Designing an antibody Fv against a helix-turn-helix domain-containing protein

This site on the helix-turn-helix domain-containing protein is rich in lysine and arginine, with prolines, aliphatic side chains and aromatics in between. An antibody has to cover the nonpolar parts while leaving the charges either solvated or paired. Every structure and every change in binding described here is a prediction, not a measurement.

Target: MARINLDSNDYLGAKEAAVIWGKNEAYVRNSIRQSPKKWPKGSYRLFDNRQIVVTVEGMESATGEPDPRKNKTAAN

Starting Fv: VH: EVKLQESGGGLVQPGGSMKLSCVASGFTFSENWMSWVRQSPEKGLEWVAEILMFYNDYATHYAESVKGKFIISRDDSKSRLYLQMNSLRAEDTGIYYCVLSDPNSPTMEYWGQGTSVTVSS VL: DIQLTQSPAFMAASPGEKVTITCSVSSSINSLYLHWYQQKSETSPKPWIYGASKLQSGVPVRFSGSGSGTSYSLTISSMEAEDAATYYCQQDSSDVYTFGGGTKLEIK

Modelled complex:
């Protein structure tokens, strides 16, 4: 069972995470189903096989791309 | 409380076959990845095989040393994990642990007590 | 296959001594995939440190982990008798998991 720190800004719902990284809304679910090894253990949690929470570290590992919210001020 | 209990080990001749079983309780078996890990004095801990859950189409992965010889399987309706071991050789001797790998967990969190397998003539 | 090489294979430490155990990885991995297990005689291994540096619940704070890429370590800041055990590093960055050969740590 993964641990969730409710005081952390590092947790995202699957749809929200996909949108932040510029992926389609099903990206996270499909990635975890088909390529779960791209997601370090503890970087996501499945609730009833329908709802998914991920960490920022999980998204960065699975996508190979840094958190886009950290790069907005440096986009120039 | 998570409990994992292995059985089916024992003495077997080289070239023989053996099937290990693990009964699990205290968690939703069908929502977890399961593995077998073995241990010997010569090689220490050695991961053997894993089987993922229904969400991952029950994908299986094997250590190179056992590919083609061992078959991991599960029966979610009975909360059981299995390891069919064929063409056994002396280097397969060891303690075989049933291990739970929750896909949401950072590690192999729960290990059974192990069942002893001895391959000797 | 990703190989893990632990050093030393065996060591003994006096109470209060600082202990460092290393794990070298044959190719660079994300530190989130590097874990440590403690195994005492006649028992199964227990998770100890995960993601290179995070302590499992109940692990004394005298333990710490560090490292990145190909080089990782487990440190005990002040050795206690109960820390005598075999420690294994393990990686799960691919479909094939591997363990280090173990470091047997004894108390002097």
């Amino acid at each position: 069972m993964a641990r969730i720190n409710l005081d952390s800004n590092d947790y995202l719902g699957a749809k929200e995470a996909a949108v932040i990284w510029g992926k389609n809304e099903a990206y996270v679910r499909n990635s975890i189903r088909q390529s779960p090894k791209k997601w370090p253990k503890g970087s996501y949690r499945l609730f009833d096989n329908r709802q998914i929470v991920v960490t920022v570290e999980g998204m960065e590992s699975a996508t190979g791309e840094p958190d886009p919210r950290k790069n907005k001020t440096a986009a120039n | 409380e998570v409990k994992l209990q292995e059985s089916g080990g024992g003495l077997v001749q080289p070239g023989g076959s053996m099937k290990l079983s693990c009964v699990a309780s205290g968690f939703t078996f069908s929502e977890n990845w399961m593995s077998w890990v073995r241990q010997s004095p010569e090689k220490g801990l050695e991961w053997v095989a894993e089987i993922l859950m229904f969400y991952n189409d029950y994908a299986t992965h094997y250590a190179e040393s056992v590919k083609g010889k061992f078959i991991i399987s599960r029966d979610d309706s009975k909360s059981r994990l299995y390891l069919q071991m064929n063409s056994l050789r002396a280097e397969d001797t060891g303690i075989y642990y049933c291990v739970l790998s929750d896909p949401n967990s950072p590690t192999m969190e729960y290990w059974g007590q192990g069942t002893s397998v001895t391959v000797s003539s | 296959d990703i190989q893990l090489t632990q050093s030393p294979a065996f060591m003994a430490a006096s109470p209060g001594e600082k202990v460092t155990i290393t794990c070298s990885v044959s190719s660079s991995i994300n530190s989130l995939y590097l874990h440590w297990y403690q195994q005492k005689s006649e028992t199964s291994p227990k998770p100890w440190i995960y993601g290179a540096s995070k302590l499992q619940s109940g692990v004394p704070v005298r333990f710490s982990g560090s490292g990145s890429g190909t080089s990782y370590s487990l440190t005990i800041s002040s050795m206690e008798a109960e820390d005598a055990a075999t420690y294994y590093c393990q990686q799960d960055s691919s479909d094939v998991y591997t363990f280090g050969g173990g470091t047997k740590l004894e108390i002097k």

Numbering is sequential along each chain, not by an antibody scheme. Antibody residues are marked heavy-chain or light-chain, and all others are the target's. Each variant is built on the reference, the best design so far, and compared with it.

1. Heavy-chain D102L accompanies light-chain Y33H. The aspartate has no steady contact, while the tyrosine packs on target W39 and P40 and hydrogen-bonds to S61 and the backbone of K37 and K38. The variant is expected to bind about equally well, so the reference stays. Histidine packs on K38 and P40 without those hydrogen bonds; new K37 contacts from heavy-chain W33 and light-chain D95 may compensate.

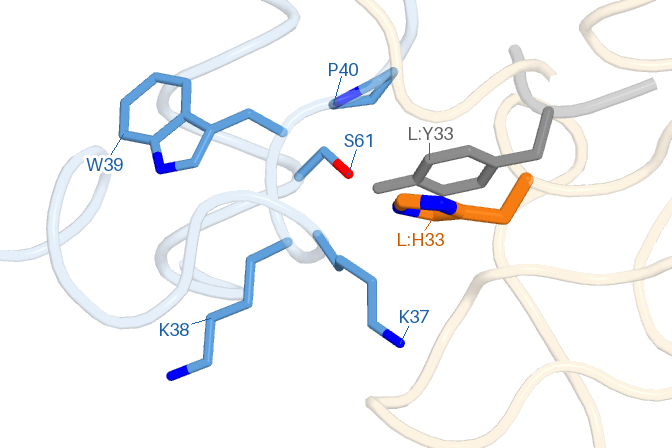
Light-chain Y33H beside target K37, K38, W39, P40 and S61, with the old side chain gray, the new one orange and the target blue. Here and below, any dashes link polar atoms that lie close in one sampled model; the description keeps to bonds found in a majority of the models.

2. Heavy-chain Y55D/P106W replaces a tyrosine lying against target I32, R33 and L46 and a proline that grazes K41 and G42. A weaker binder is expected. The complex cannot be modelled reliably, but aspartate would be a poor cover for those nonpolar side chains.

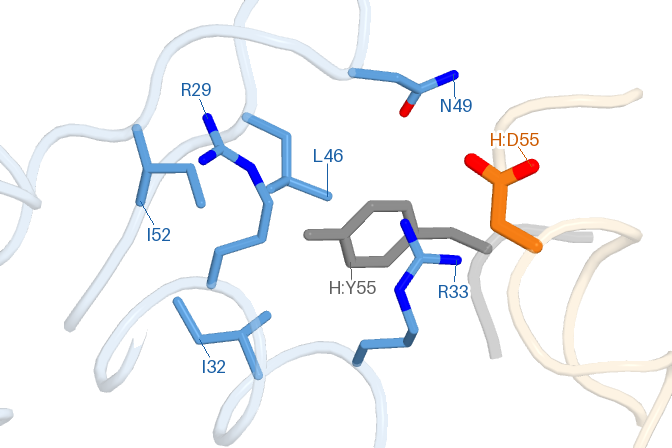
Heavy-chain Y55D, overlaid on the earlier pose, near target I32, R33 and L46.

3. Heavy-chain P106Q/E109L joins light-chain Y97D. The proline brushes target K41 and G42, the glutamate has no steady partner, and the tyrosine hydrogen-bonds to K37. This is expected to be a weaker binder. Its placement is too uncertain to single out a cause.

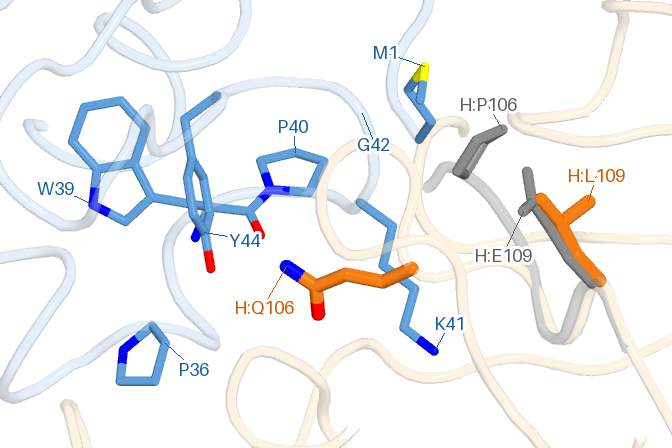
Heavy-chain P106Q/E109L, overlaid on the earlier pose, near target P40, K41 and G42.

4. Heavy-chain S101T/D102G alters a serine just reaching target K41 and the unpaired aspartate. Binding is expected to be weaker. No dependable binding mode emerges, so contacts offer no explanation.

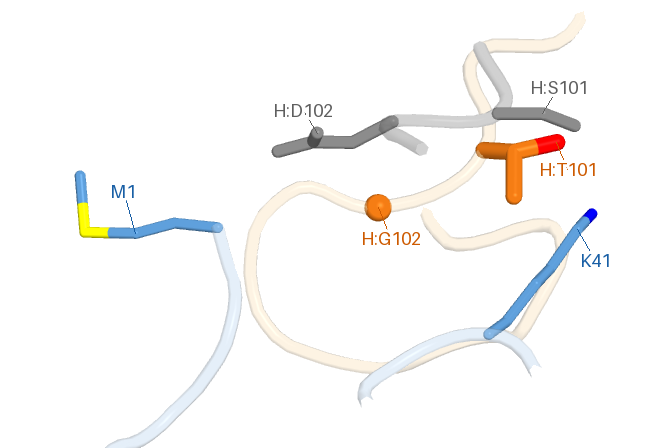
Heavy-chain S101T/D102G, overlaid on the earlier pose, with target M1 and K41.

5. Heavy-chain D102S comes with light-chain Y33H, replacing the same unpaired aspartate and the tyrosine on target W39 and P40. The variant is expected to be a stronger binder and becomes the reference. Histidine packs on P40, serine grazes K41, heavy-chain W33 gains K37, and light-chain N30 hydrogen-bonds to S61. Only heavy-chain position 102 differs from variant 1, so serine outperforms leucine here, perhaps because a small polar group suits this loop.

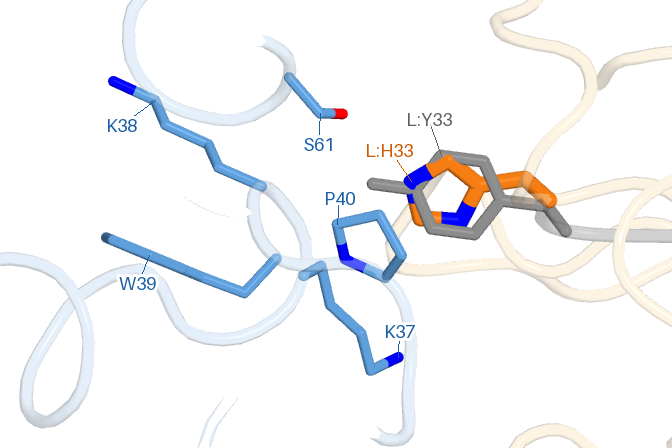
Light-chain Y33H with target K37, K38, W39, P40 and S61.

6. Heavy-chain S105A and light-chain L32F change a serine skimming target K41 and G42 and a leucine packed on P40 and E57. The expectation is a weaker binder. The docking is uncertain, though the larger ring might crowd P40.

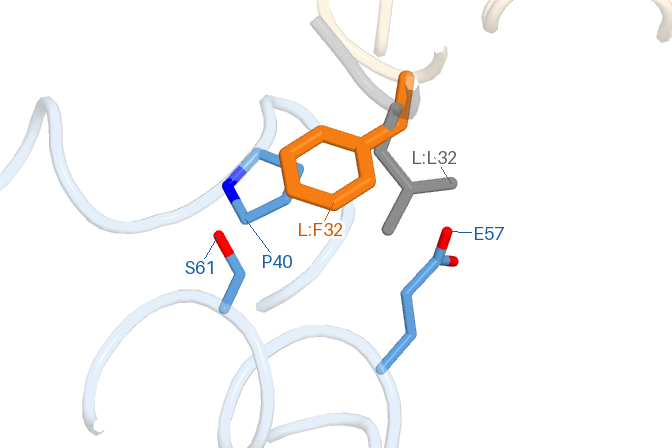
Light-chain L32F near target P40, E57 and S61.

7. Heavy-chain E50P/P106L removes a glutamate salt-bridged to target K37 and the proline beside K41. This variant is expected to bind more weakly. There is no trustworthy model of the complex, but proline cannot pair with a lysine and may distort the antibody's backbone.

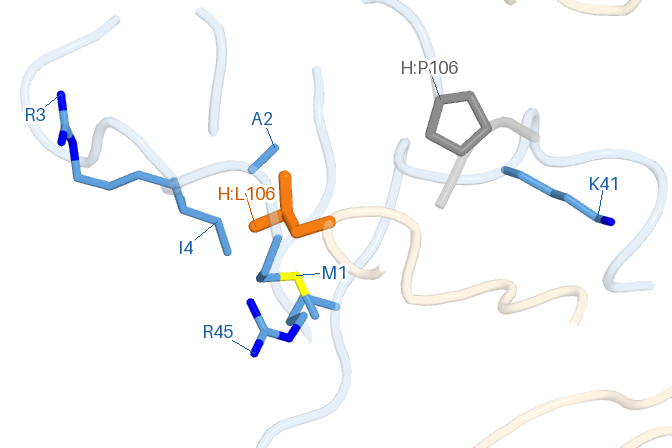
Heavy-chain P106L, overlaid on the earlier pose, near target R3, K41 and R45.

8. Heavy-chain Y55F/S105A takes the hydroxyl from the ring on target I32, R33 and L46, and from the serine near K41 and G42. A stronger binder is expected, and both substitutions are carried forward. Phenylalanine additionally reaches R29 and I52, plausibly settling better into this nonpolar patch, while alanine makes no steady contact. Heavy-chain E109 gains a salt bridge to K41 and heavy-chain N104 a hydrogen bond to the L46 backbone, although heavy-chain P103 loses its bond to G42. The alanine's acceptance here casts suspicion on light-chain L32F in variant 6.

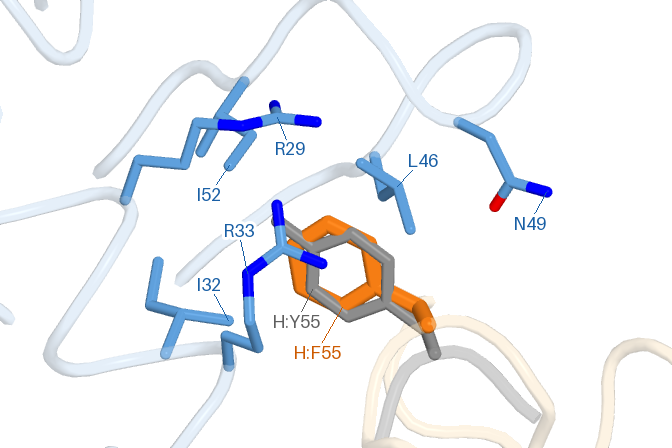
Heavy-chain Y55F among target R29, I32, R33, L46 and I52.

9. Heavy-chain M53I pairs with light-chain Y97E. The methionine scarcely meets target L46; the tyrosine packs on and hydrogen-bonds to K37. The pair is expected to give a stronger binder and enters the reference. Glutamate keeps the packing and forms a salt bridge with K37, which also gains a backbone hydrogen bond involving light-chain D95. With isoleucine making no steady contact, charge pairing is the likelier reason. The shorter aspartate of variant 3 may have lacked the reach, or been masked by the accompanying substitutions.

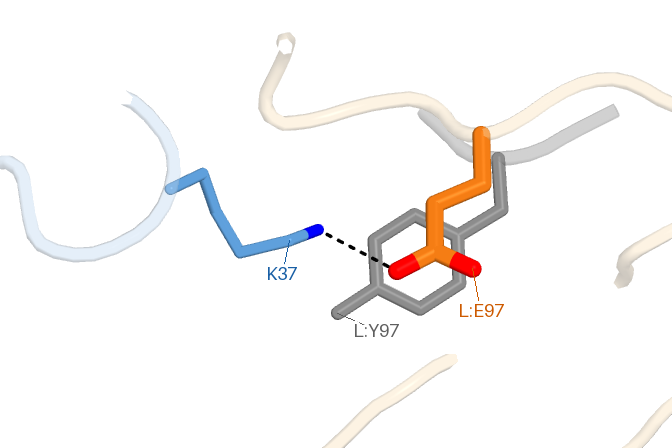
Light-chain Y97E with target K37.

10. Heavy-chain P103A and light-chain S94G affect residues making backbone hydrogen bonds with target G42 and K37, respectively. Expected binding is essentially unchanged, and neither is kept. Alanine preserves the G42 bond and packs on Y44, while glycine loses the K37 bond, possibly an even trade.

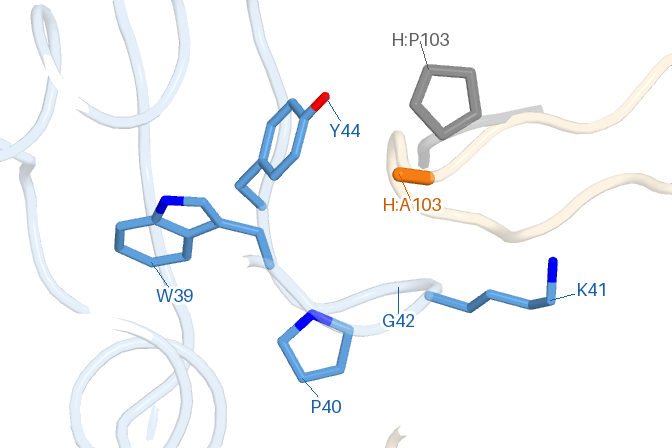
Heavy-chain P103A near target K41, G42 and Y44.

11. Heavy-chain F55M, with light-chain N30S, replaces the ring spanning target R29, I32, R33, L46 and I52 and an asparagine at the edge of S61. The result is expected to be a weaker binder. Methionine retains only I32 and L46, serine has no steady partner, and light-chain D92 loses its salt bridge to K41. A flexible side chain probably fills this patch less well than a ring.

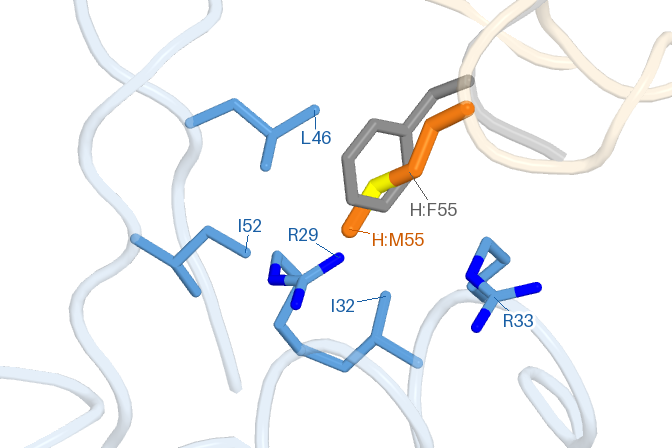
Heavy-chain F55M among target R29, I32, R33, L46 and I52.

12. In heavy-chain F54K/N104F/E109D, the original phenylalanine has no steady contact, the asparagine packs on target R45, and the glutamate only brushes K41. This is expected to be a stronger binder, and all three are adopted. The new phenylalanine spreads across Y44, R45 and L46, while the lysine and aspartate find no steady partners. That broader packing is the likely source of the gain, though it is not tested alone.

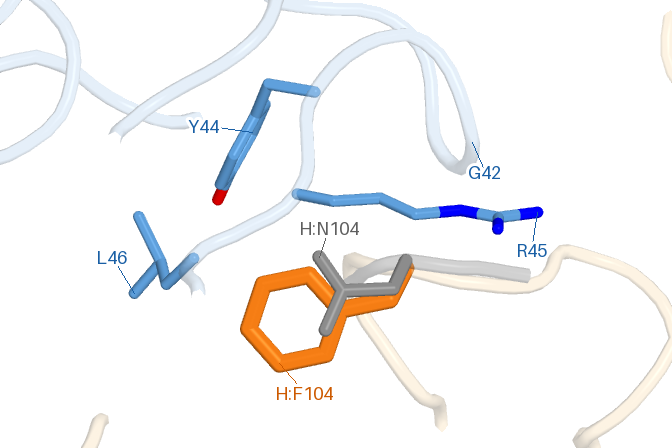
Heavy-chain N104F with target G42, Y44, R45 and L46.

13. Heavy-chain F104G joins light-chain L32K/S93Y, changing the ring on target Y44, R45 and L46, the leucine on P40 and E57, and a serine grazing K37. A far weaker binder is expected. Glycine hardly reaches the strand, and tyrosine adds little at K37. Lysine keeps P40 and forms a salt bridge with E57, apparently too little to offset the missing ring.

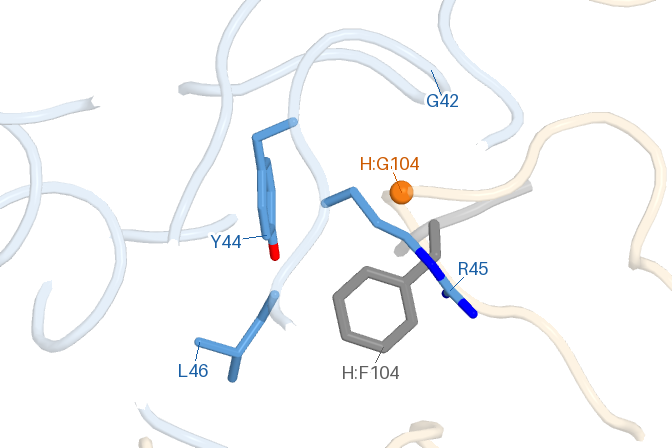
Heavy-chain F104G with target G42, Y44, R45 and L46.

14. Heavy-chain P106W comes with light-chain S93Y/S94D. The proline now packs on target K41; the first serine brushes K37 and the second makes a backbone hydrogen bond with it. Binding is expected to weaken. Tryptophan lies against R3, Y11, G42 and T55, and salt bridges appear elsewhere, but the proline's K41 packing and the serine's hydrogen bond are gone. The added contacts may reflect a less favorable fit around a bulky ring.

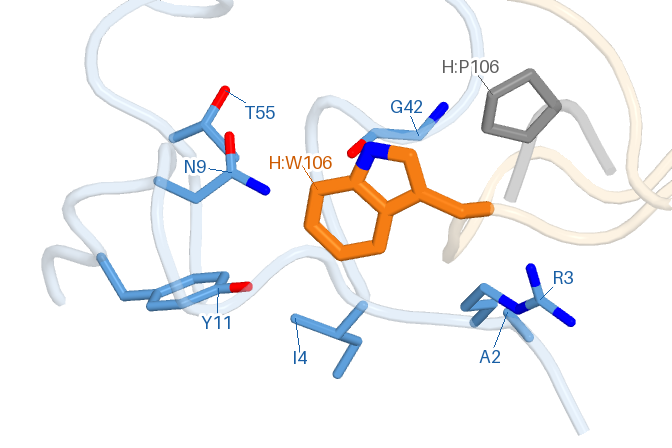
Heavy-chain P106W, with the old binder overlaid on the new pose, near target R3, Y11, G42 and T55.

15. Light-chain N30S/D92K replaces an asparagine packed on target S61 and an aspartate salt-bridged to K41. The variant is expected to be a much weaker binder. Serine only skims S61, and the new lysine sits close to K41. Repulsion is the probable cause, even though heavy-chain D109 now pairs with K41.

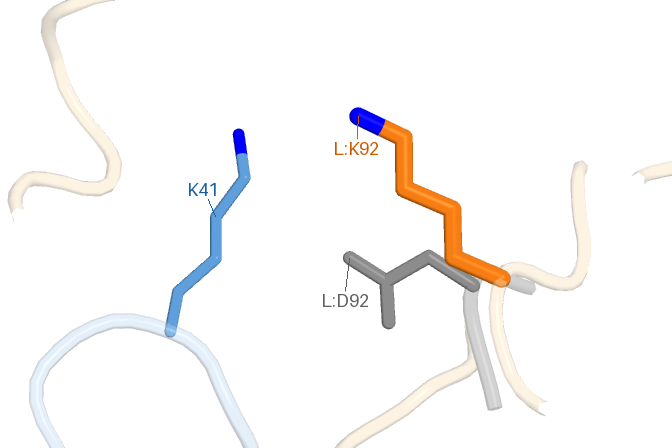
Light-chain D92K with target K41.

16. Light-chain N30D/D92G alters the same partners of target S61 and K41. It is expected to be a comparable binder, leaving the reference in place. The new aspartate hydrogen-bonds to S61 and light-chain H33 to the K38 backbone, perhaps making up for the lost salt bridge. Removing the negative charge thus seems far less costly than reversing it.

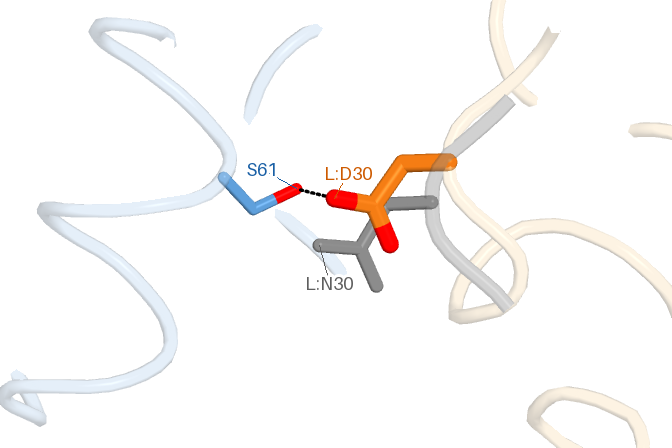
Light-chain N30D with target S61.

17. Heavy-chain S101A and light-chain L32Q replace a serine now hydrogen-bonded to target K41 and the leucine on P40 and E57. A weaker binder is the expected result. Alanine cannot make that bond, glutamine keeps only P40, and K41 leaves heavy-chain P106 for other partners, including light-chain E97. Either substitution could be responsible.

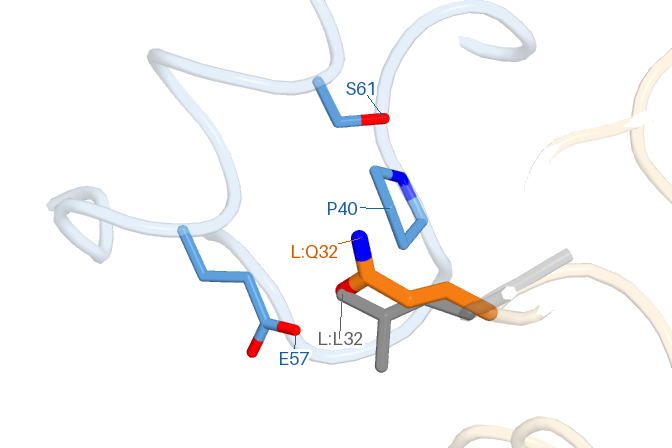
Light-chain L32Q near target P40, E57 and S61.

18. Heavy-chain W33E/F104L exchanges the rings covering target P36 and K37, and Y44, R45 and L46. This is expected to be a weaker binder. Glutamate merely grazes Y44, leucine holds only R45, and light-chain S94 and D95 lose their backbone hydrogen bonds with K37. Reduced aromatic packing is the likely cost, and added negative charge does not appear to repay it.

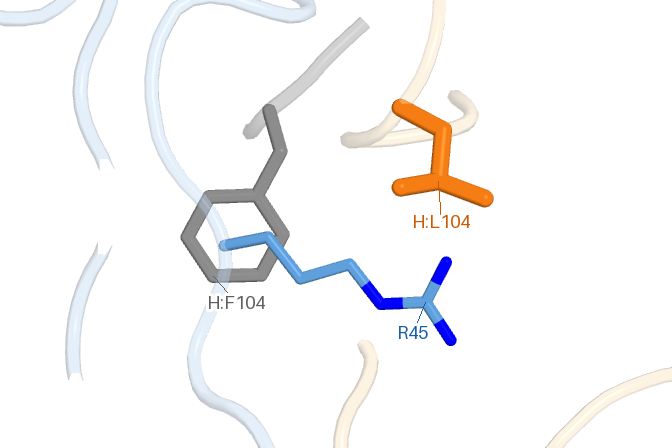
Heavy-chain F104L, with the old binder overlaid on the new pose, beside target R45.

The best design is variant 12, carrying heavy-chain M53I/F54K/Y55F/D102S/N104F/S105A/E109D and light-chain Y33H/Y97E. It is expected to be a far stronger binder than the starting Fv, with moderate confidence in the modelled interface.

Final Fv: VH: EVKLQESGGGLVQPGGSMKLSCVASGFTFSENWMSWVRQSPEKGLEWVAEILIKFNDYATHYAESVKGKFIISRDDSKSRLYLQMNSLRAEDTGIYYCVLSSPFAPTMDYWGQGTSVTVSS VL: DIQLTQSPAFMAASPGEKVTITCSVSSSINSLHLHWYQQKSETSPKPWIYGASKLQSGVPVRFSGSGSGTSYSLTISSMEAEDAATYYCQQDSSDVETFGGGTKLEIK

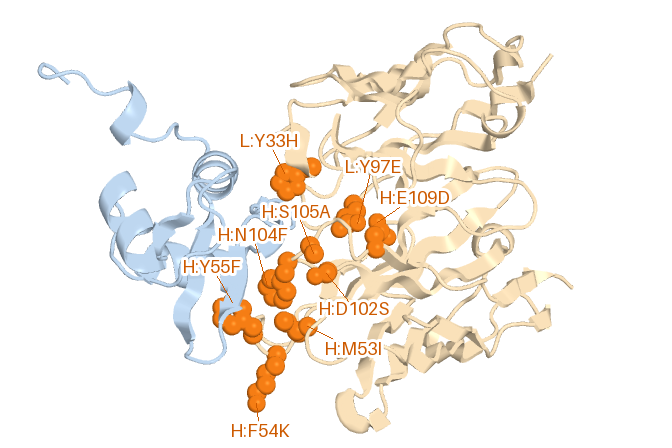
The final complex, with the target pale blue, the binder pale orange and side chains that differ from the start as orange spheres.

The predictions favor aromatic rings on the target's nonpolar surfaces: heavy-chain F55 on I32, R33, L46 and I52, heavy-chain F104 on Y44, R45 and L46, and heavy-chain W33 on P36 and K37. They favor acids placed at specific lysines, with heavy-chain E50 and light-chain E97 at K37 and, less strictly, light-chain D92 at K41. Light-chain L32 and H33 cover P40, while heavy-chain N56 and P103 make hydrogen bonds to the target backbone.

In the heavy-chain loop beside K41, the preferred residues are small: serine at 101 and 102 and proline at 106. The predictions argue against enlarging that proline, trading the rings for smaller, flexible or charged side chains, and above all setting a positive charge against K41. Because the substitutions come in groups, most of these single-position preferences remain inferences.